Side Chains at the Interface of a Minibinder and a Phage Tail Protein

The target is a phage tail protein from Rhodobacterales.

Target sequence: MPYATFTPPVAPSPGTTITPLVALNETTFGDGYAQASPRGINALRRKVSLSWDALTFEQAKAIEGFFIAQAGYKPFMWTVRGDSAPTKWVCRTWSRTDAAPAGVRATFDEWFGNAG

Starting binder sequence: SNDFITFLEQQIETLKELRKEKLSKKDRRKAKRIKRRFLAVVLKYPNEDYEEVVKELRREIKAL

Folding the sequences together gives this model.
């Protein structure tokens, strides 16, 4: 089955934090050479902290509803700002503000499992 | 680019819809503060291609 695509009604607020977790395939030789080229598709991994601020209730419900449907483990396609193509992500944690105006916070971890 | 214009237009539409939620004066101030902080980030990197959308966004923030 193809992966679901995350298409929020509003893009995340500016100030998104992208933390690269570069799992370099470093081969240690006597010269200290570090090999950054991929040894598999999971050599590069990013963690993205996202916020949506000052949303309508319906927008916040839609965003959270997608995360609930993915149940914290189902990967989904999404294009982080700056990328030219979508990649796969898992959202294990999120929160929705139970106040007006509504807001959502989420953390996406890049995922390298089987392609759909 | 086109994606950034879409993002700004989404913010404008969100502000118009927020007015319909009949926010308290306190909650409107909170929403304005949040959107103004966002606008401040956008204005640090001005781009003539987005000038009209940014102007509309500023107006909608003020009107909330």
């Amino acid at each position: 089955m193809p992966y679901a695509t995350f298409t929020p009604p509003v893009a995340p607020s500016p100030g998104t934090t992208i933390t690269p977790l570069v799992a370099l395939n470093e081969t240690t030789f006597g010269d200290g050479y570090a090999q950054a080229s991929p040894r598999g598709i999971n050599a590069l991994r990013r963690k993205v902290s996202l916020s949506w601020d000052a949303l309508t209730f319906e927008q916040a419900k839609a965003i959270e509803g997608f995360f609930i449907a993915q149940a914290g483990y189902k990967p989904f396609m999404w294009t982080v700002r700056g990328d030219s193509a979508p990649t796969k992500w898992v959202c294990r944690t999120w929160s929705r503000t139970d106040a007006a105006p509504a807001g959502v916070r989420a953390t996406f971890d890049e995922w390298f499992g089987n392609a759909g | 680019s086109n994606d950034f214009i879409t993002f700004l237009e989404q913010q404008i539409e969100t502000l118009k819809e927020l007015r319909k939620e009949k926010l308290s004066k306190k909650d409107r101030r909170k929403a304005k503060r949040i959107k103004r902080r966002f606008l401040a980030v956008v204005l640090k990197y001005p781009n003539e291609d987005y000038e009209e959308v940014v102007k509309e966004l500023r107006r909608e923030i003020k009107a909330l």

All structures and binding outcomes here come from computed models of the complex, not from measurement.

Q: The first step changes binder Glu21 to Arg and Ile34 to Thr. Glu21 touches target Thr56 and hydrogen-bonds to the backbone of Phe57, while Ile34 rests against target Asp53 and Ala54. Would the pair bind any differently from the starting design, our reference?

A: Yes, far more weakly, by prediction, and the reference stands. The binder finds no reliable placement, so neither substitution can be singled out.

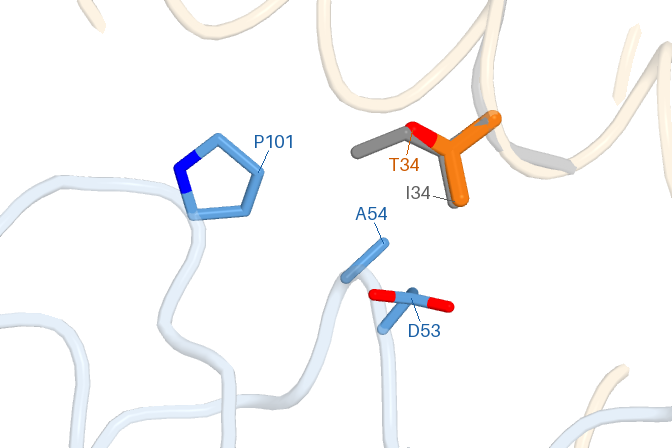
Ile34 to Thr overlaid on the reference pose, with the old side chain gray, the new one orange, and target Asp53, Ala54 and Pro101 blue. The close-ups each come from a single predicted structure, whose polar contacts are dashed; the text goes by what most predictions agree on, which may be fewer bonds.

Q: Leu18, in the binder's first helix, contacts target Thr56, and Phe38, in its second, contacts target Pro14. Does changing Leu18 to Thr and Phe38 to Thr hurt or help?

A: It hurts predicted binding badly, leaving no trustworthy complex. Two small polar side chains probably cannot cover the surface that the larger hydrophobic ones do.

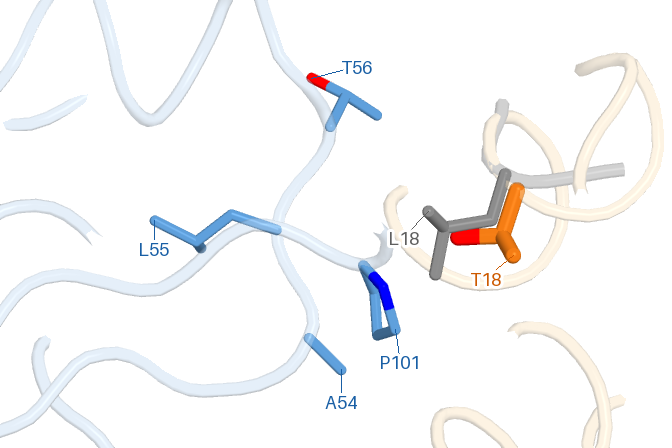
Leu18 to Thr overlaid on the reference pose, near target Ala54, Leu55, Thr56 and Pro101.

Q: Binder Lys35 lies against target Ala54 and hydrogen-bonds to its backbone. Does Lys35 to Met make a better or a worse binder?

A: A far worse one in the model, with no dependable pose. Methionine has similar length but cannot donate a hydrogen bond, which suggests that lysine's charged tip anchors the helix to this target strand.

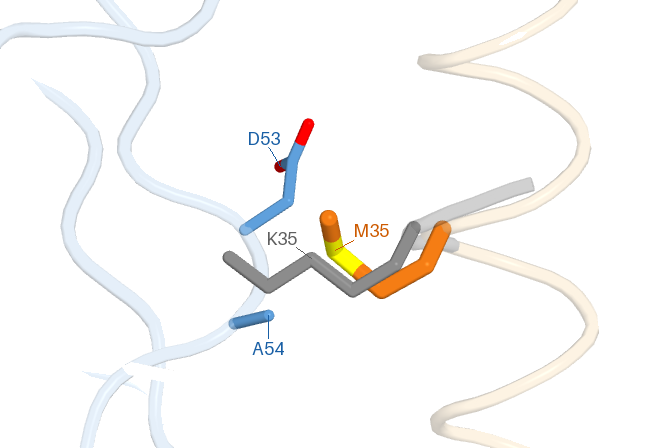
Lys35 to Met beside target Asp53 and Ala54.

Q: Binder Phe38 sets its ring against Pro14, in a target loop. Is Phe38 to His a gain-of-affinity substitution?

A: Yes, predicted affinity improves greatly, and this becomes the reference. His38 keeps the Pro14 contact, adds contacts with target Ser13 and Asp53, and hydrogen-bonds to Ser13. Elsewhere, binder Phe4 now meets target Arg81. Histidine likely suits this partly polar patch by offering both a flat ring and hydrogen-bonding nitrogens.

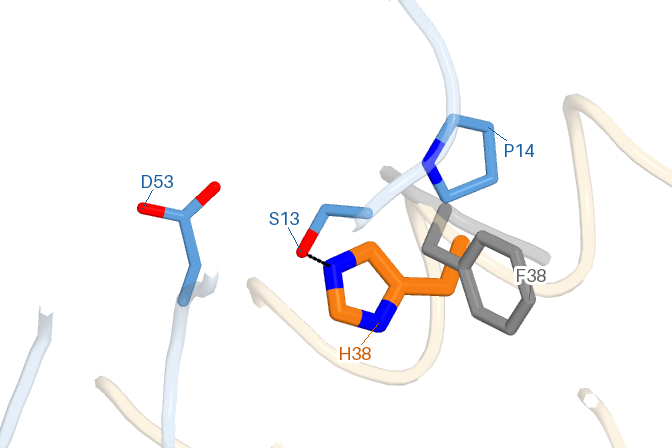
Phe38 to His with target Ser13, Pro14 and Asp53.

Q: Asp27, in the binder's second helix, touches Ala100 in another target loop. Would Asp27 to Glu change how well it binds?

A: No, predicted binding is essentially the same, so Asp27 stays. Glu27 also touches Ala100, and its extra length apparently finds nothing new.

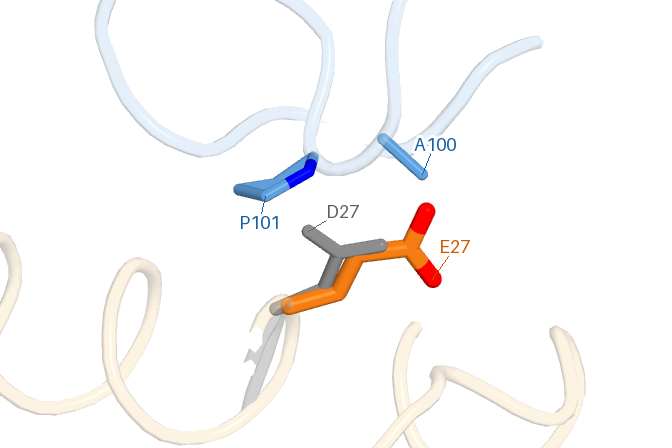
Asp27 to Glu near target Ala100 and Pro101.

Q: Binder Lys30 leans on target Pro101. Does Lys30 to Glu hurt or help?

A: It hurts modelled binding and is dropped. Glu30 still reaches Pro101, so the contacts do not explain the loss, though a negative charge one turn from binder Asp27 may be unfavorable.

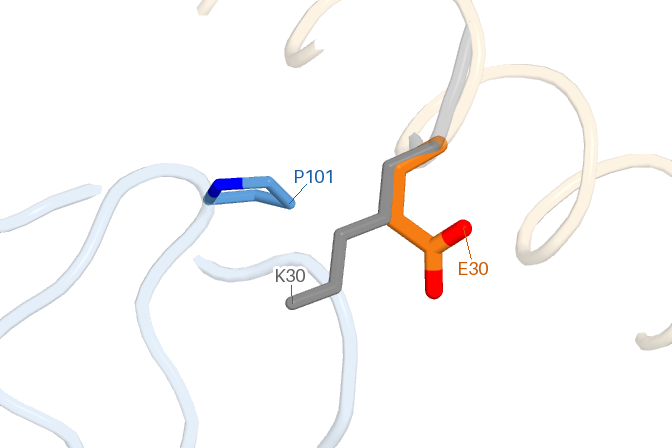
Lys30 to Glu beside target Pro101.

Q: Return to binder Asp27 and its contact with target Ala100. Would you expect a better or a worse binder from Asp27 to Ser?

A: Neither; the prediction stays comparable, and the reference is kept. Ser27 touches Ala100 and hydrogen-bonds to its backbone, while binder Phe7 loses contact with target Ser13. Position 27 seems tolerant of different polar side chains, and an added hydrogen bond need not bring a net gain.

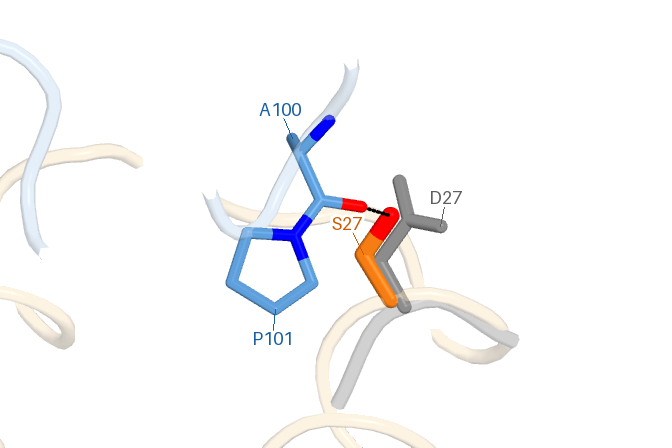
Asp27 to Ser near target Ala100 and Pro101.

Q: Binder Glu21 contacts target Thr56 and hydrogen-bonds to the Phe57 backbone. Does Glu21 to Gln raise affinity?

A: No, it reduces predicted affinity, although Gln21 keeps both interactions. The difference may be charge: target Phe57 sits at the start of a helix, where exposed backbone NH groups generally favor a carboxylate over a neutral amide.

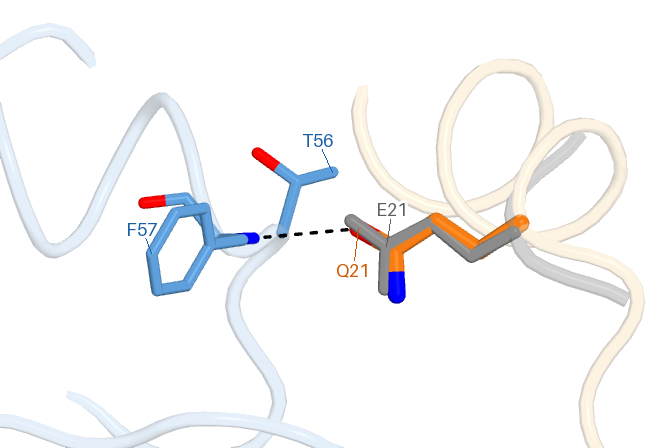
Glu21 to Gln with target Thr56 and Phe57.

Q: The same binder glutamate, next to target Thr56 and Phe57, is replaced again. Would Glu21 to Arg, on its own, bind any differently from the reference?

A: Yes, more weakly in the model, so Glu21 remains. Arg21 forms a salt bridge with target Glu58 but gives up both original interactions. The new ion pair appears to be worth less than the hold on the backbone.

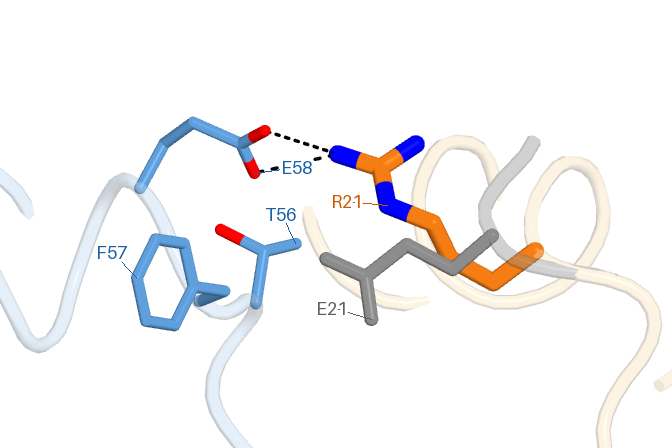
Glu21 to Arg with target Thr56, Phe57 and Glu58.

Q: Binder Glu17 only grazes target Thr56, while Leu18 sits against it. Do Glu17 to Pro and Leu18 to Phe together hurt or help?

A: They hurt severely, by prediction, and no convincing complex emerges. Proline tends to break a helix and phenylalanine may be too bulky here, so either could be responsible.

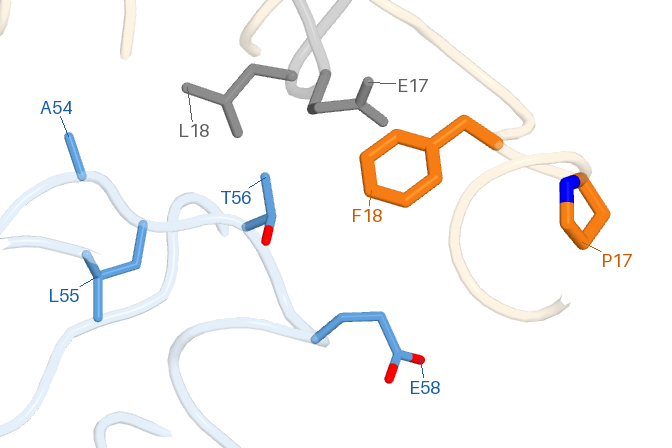
Glu17 to Pro and Leu18 to Phe overlaid on the reference pose, near target Ala54, Leu55, Thr56 and Glu58.

Q: This step pairs Glu17 to Leu, at the fringe of target Thr56, with Val41 to Glu, where the binder's valine contacts target Pro14. Is the result a better or a worse binder?

A: A much worse one as computed, and both substitutions are discarded. The placement is too uncertain for contacts to explain the loss or divide the blame.

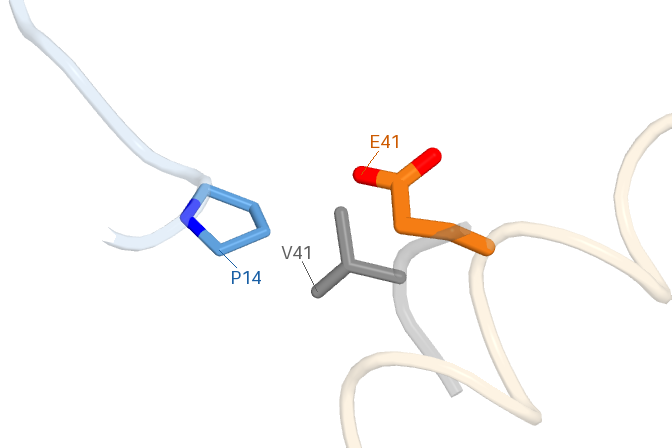
Val41 to Glu overlaid on the reference pose, beside target Pro14.

Q: Now Asp3 to Glu accompanies Val41 to Glu. Binder Asp3 has no consistent target partner, and Val41 touches target Pro14. Does this pair gain affinity?

A: Yes, predicted affinity improves, and both substitutions enter the reference. Glu3 forms a salt bridge with target Arg81, plausibly through its longer reach, and Glu41 keeps the Pro14 contact. Neither is tested alone, so the credit cannot be assigned. Since Glu41 is acceptable here, suspicion for the previous step shifts toward Leu17.

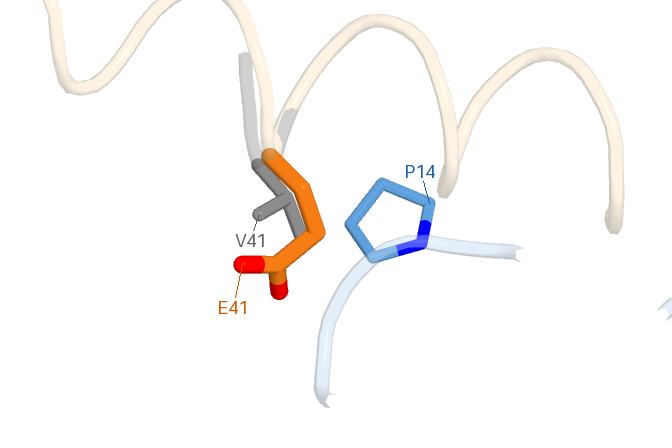
Val41 to Glu beside target Pro14.

Q: Binder Glu17 brushes target Thr56, and Glu41 rests on target Pro14. Would Glu17 to Ile with Glu41 to Lys alter binding?

A: Yes, it is predicted to be far weaker. The binder adopts a different pose, in which neither new residue has a lasting target contact. Two acidic groups are gone and a basic one is added, so altered charge may contribute, as may a branched residue within the first helix.

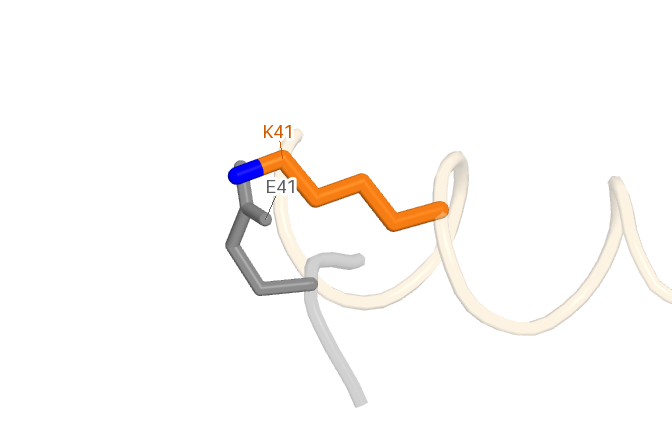
Glu41 to Lys, with the reference binder overlaid on the variant's pose.

Q: Binder Glu3 forms a salt bridge with target Arg81, and Phe7 spans target Ala11, Ser13 and Pro14. Do Glu3 to Ile and Phe7 to Val hurt or help?

A: They hurt computed binding greatly. Ile3 hardly reaches Arg81, and Val7 retains only Ala11. Binder Phe4 also loses Arg81, and binder Lys35 loses a hydrogen bond that the reference makes to the backbone of target Asp53. Removing both the ion pair and the broad ring probably loosens this end of the interface.

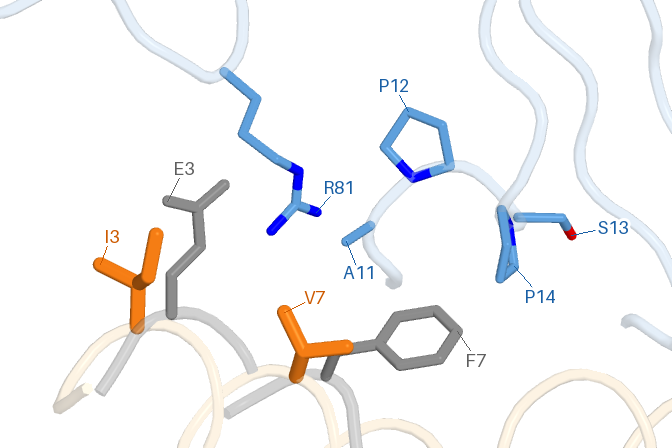
Glu3 to Ile and Phe7 to Val with target Ala11, Pro12, Ser13, Pro14 and Arg81.

Q: Binder Thr14 touches and hydrogen-bonds to target Gln59, and Leu18 contacts target Thr56. Do Thr14 to Ile and Leu18 to Ile give a better or a worse binder?

A: A far worse one in the prediction, without a credible pose. Isoleucine cannot make threonine's side-chain hydrogen bond, and it branches closer to the backbone than leucine does. Either difference could matter.

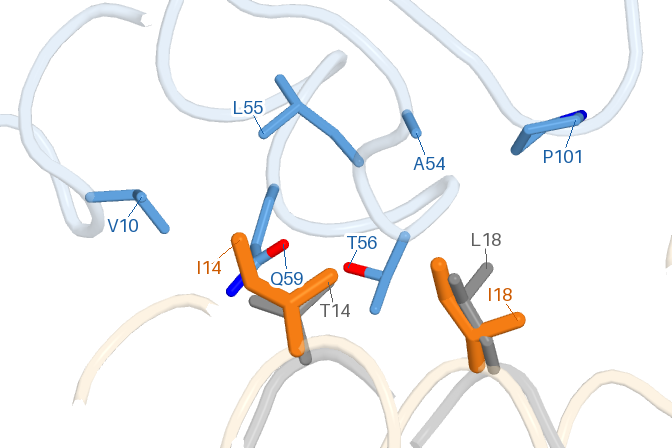
Thr14 to Ile and Leu18 to Ile among target Val10, Ala54, Leu55, Thr56, Gln59 and Pro101.

Q: Take binder Thr14 alone, with its hydrogen bond to target Gln59. Is Thr14 to Gln a gain-of-affinity substitution?

A: No, predicted affinity falls sharply. Gln14 keeps the Gln59 interactions, touches target Val10 and hydrogen-bonds to the backbone of target Ala54. However, binder Gln10 loses its contact with Val10 and its hydrogen bond to the backbone of target Ala11, and binder Phe7 loses target Ser13. The longer side chain seems to win its contacts at its neighbors' expense.

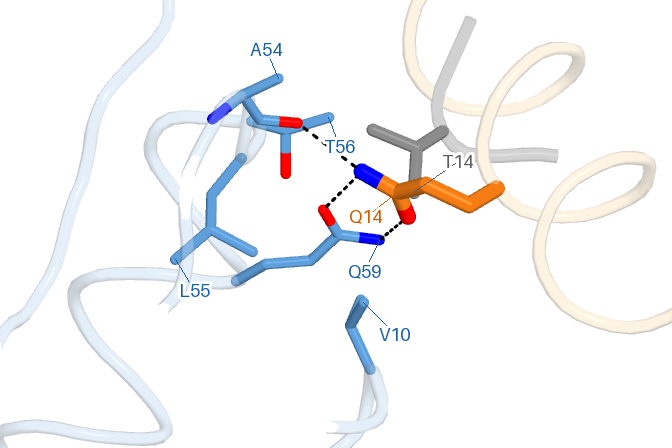
Thr14 to Gln among target Val10, Ala54, Leu55, Thr56 and Gln59.

Q: Binder Glu21 holds target Thr56 and the Phe57 backbone, while binder Arg37 forms a salt bridge with target Asp53. Would Glu21 to Lys with Arg37 to Met bind any differently?

A: Yes, much more weakly, according to the model. Lys21 trades the old contacts for a salt bridge with target Glu58, as arginine does, and Met37 has no stable target partner. Both losses probably count, though this step cannot separate them.

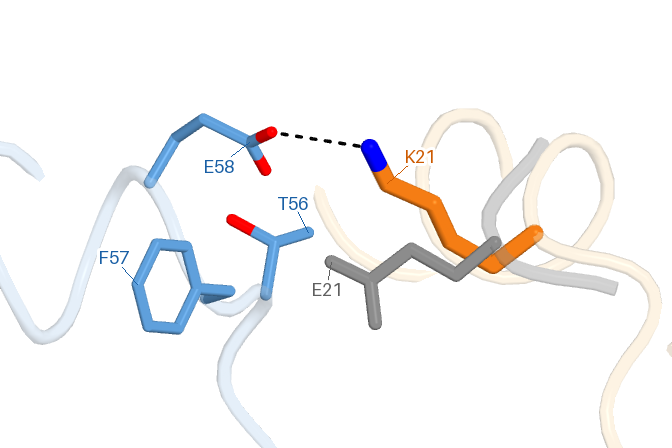
Glu21 to Lys with target Thr56, Phe57 and Glu58.

Q: Consider Glu21 to Ile, at the binder's contact with target Thr56 and the Phe57 backbone. Does it hurt or help?

A: It hurts heavily in the prediction, and the binder no longer settles into a reliable position. A branched hydrocarbon offers neither charge nor a hydrogen bond, which may be why it is so poorly tolerated beside this backbone.

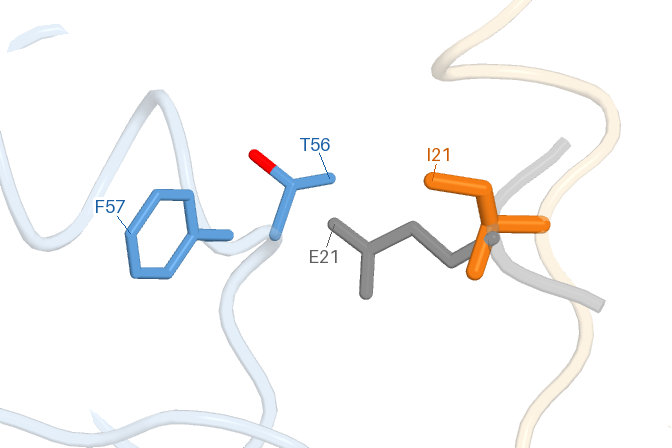
Glu21 to Ile overlaid on the reference pose, near target Thr56 and Phe57.

Q: Binder Gln10 contacts target Val10 and hydrogen-bonds to the Ala11 backbone, much as Glu21 does with target Thr56 and Phe57. Do Gln10 to Glu and Glu21 to Asp make a better or a worse binder?

A: A worse one as modelled, so the reference stands. Glu10 preserves both interactions, but Asp21 makes no sustained target contact. Aspartate is probably too short, although a cost from the new charge at position 10 cannot be excluded.

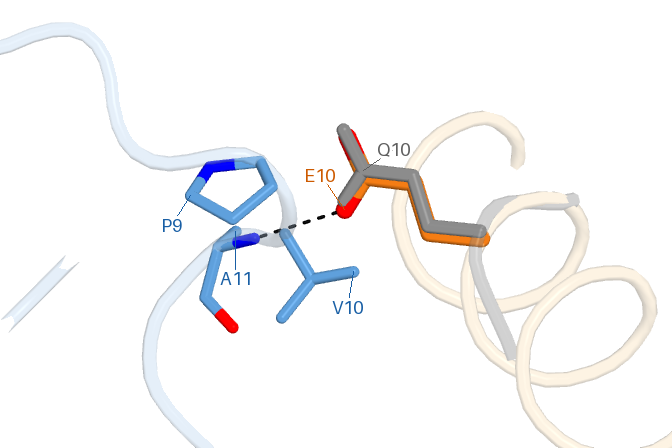
Gln10 to Glu with target Pro9, Val10 and Ala11.

The best design overall carries Asp3 to Glu, Phe38 to His and Val41 to Glu. It is predicted to bind far better than the starting design, with a confidently modelled interface.

Final binder sequence: SNEFITFLEQQIETLKELRKEKLSKKDRRKAKRIKRRHLAEVLKYPNEDYEEVVKELRREIKAL

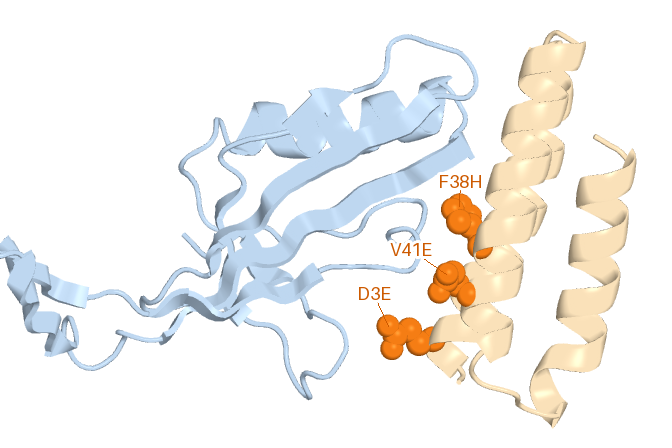
The whole final complex, with the target pale blue, the binder pale orange, and side chains that differ from the start as orange spheres.

Around the target loop from Val10 to Pro14, the predictions favor rings combined with hydrogen-bonding groups: binder Phe7, Gln10 and especially His38, the one improvement traced to a single substitution. They also favor binder Glu3 and Glu41 as a pair, meeting target Arg81 and Pro14 respectively.

Along the target stretch from Asp53 to Gln59, they favor a small polar residue at binder position 14, a long acidic one at 21, and lysine at 35 to bond with the backbone. Binder Leu18, Ile34 and Arg37 add hydrophobic contact and a salt bridge, though, like Phe7, they are changed only alongside other residues. Binder position 27 accepts aspartate, glutamate or serine about equally.

The predictions argue against lengthening binder Thr14 to glutamine, removing the amine of Lys35, reversing the charge of Lys30, or trading the backbone hydrogen bond of Glu21 for a salt bridge. Binder Glu17 also deserves caution, since every pair that replaces it fares far worse. Above all, they favor new contacts that leave the existing hydrogen bonds to the target's backbone intact.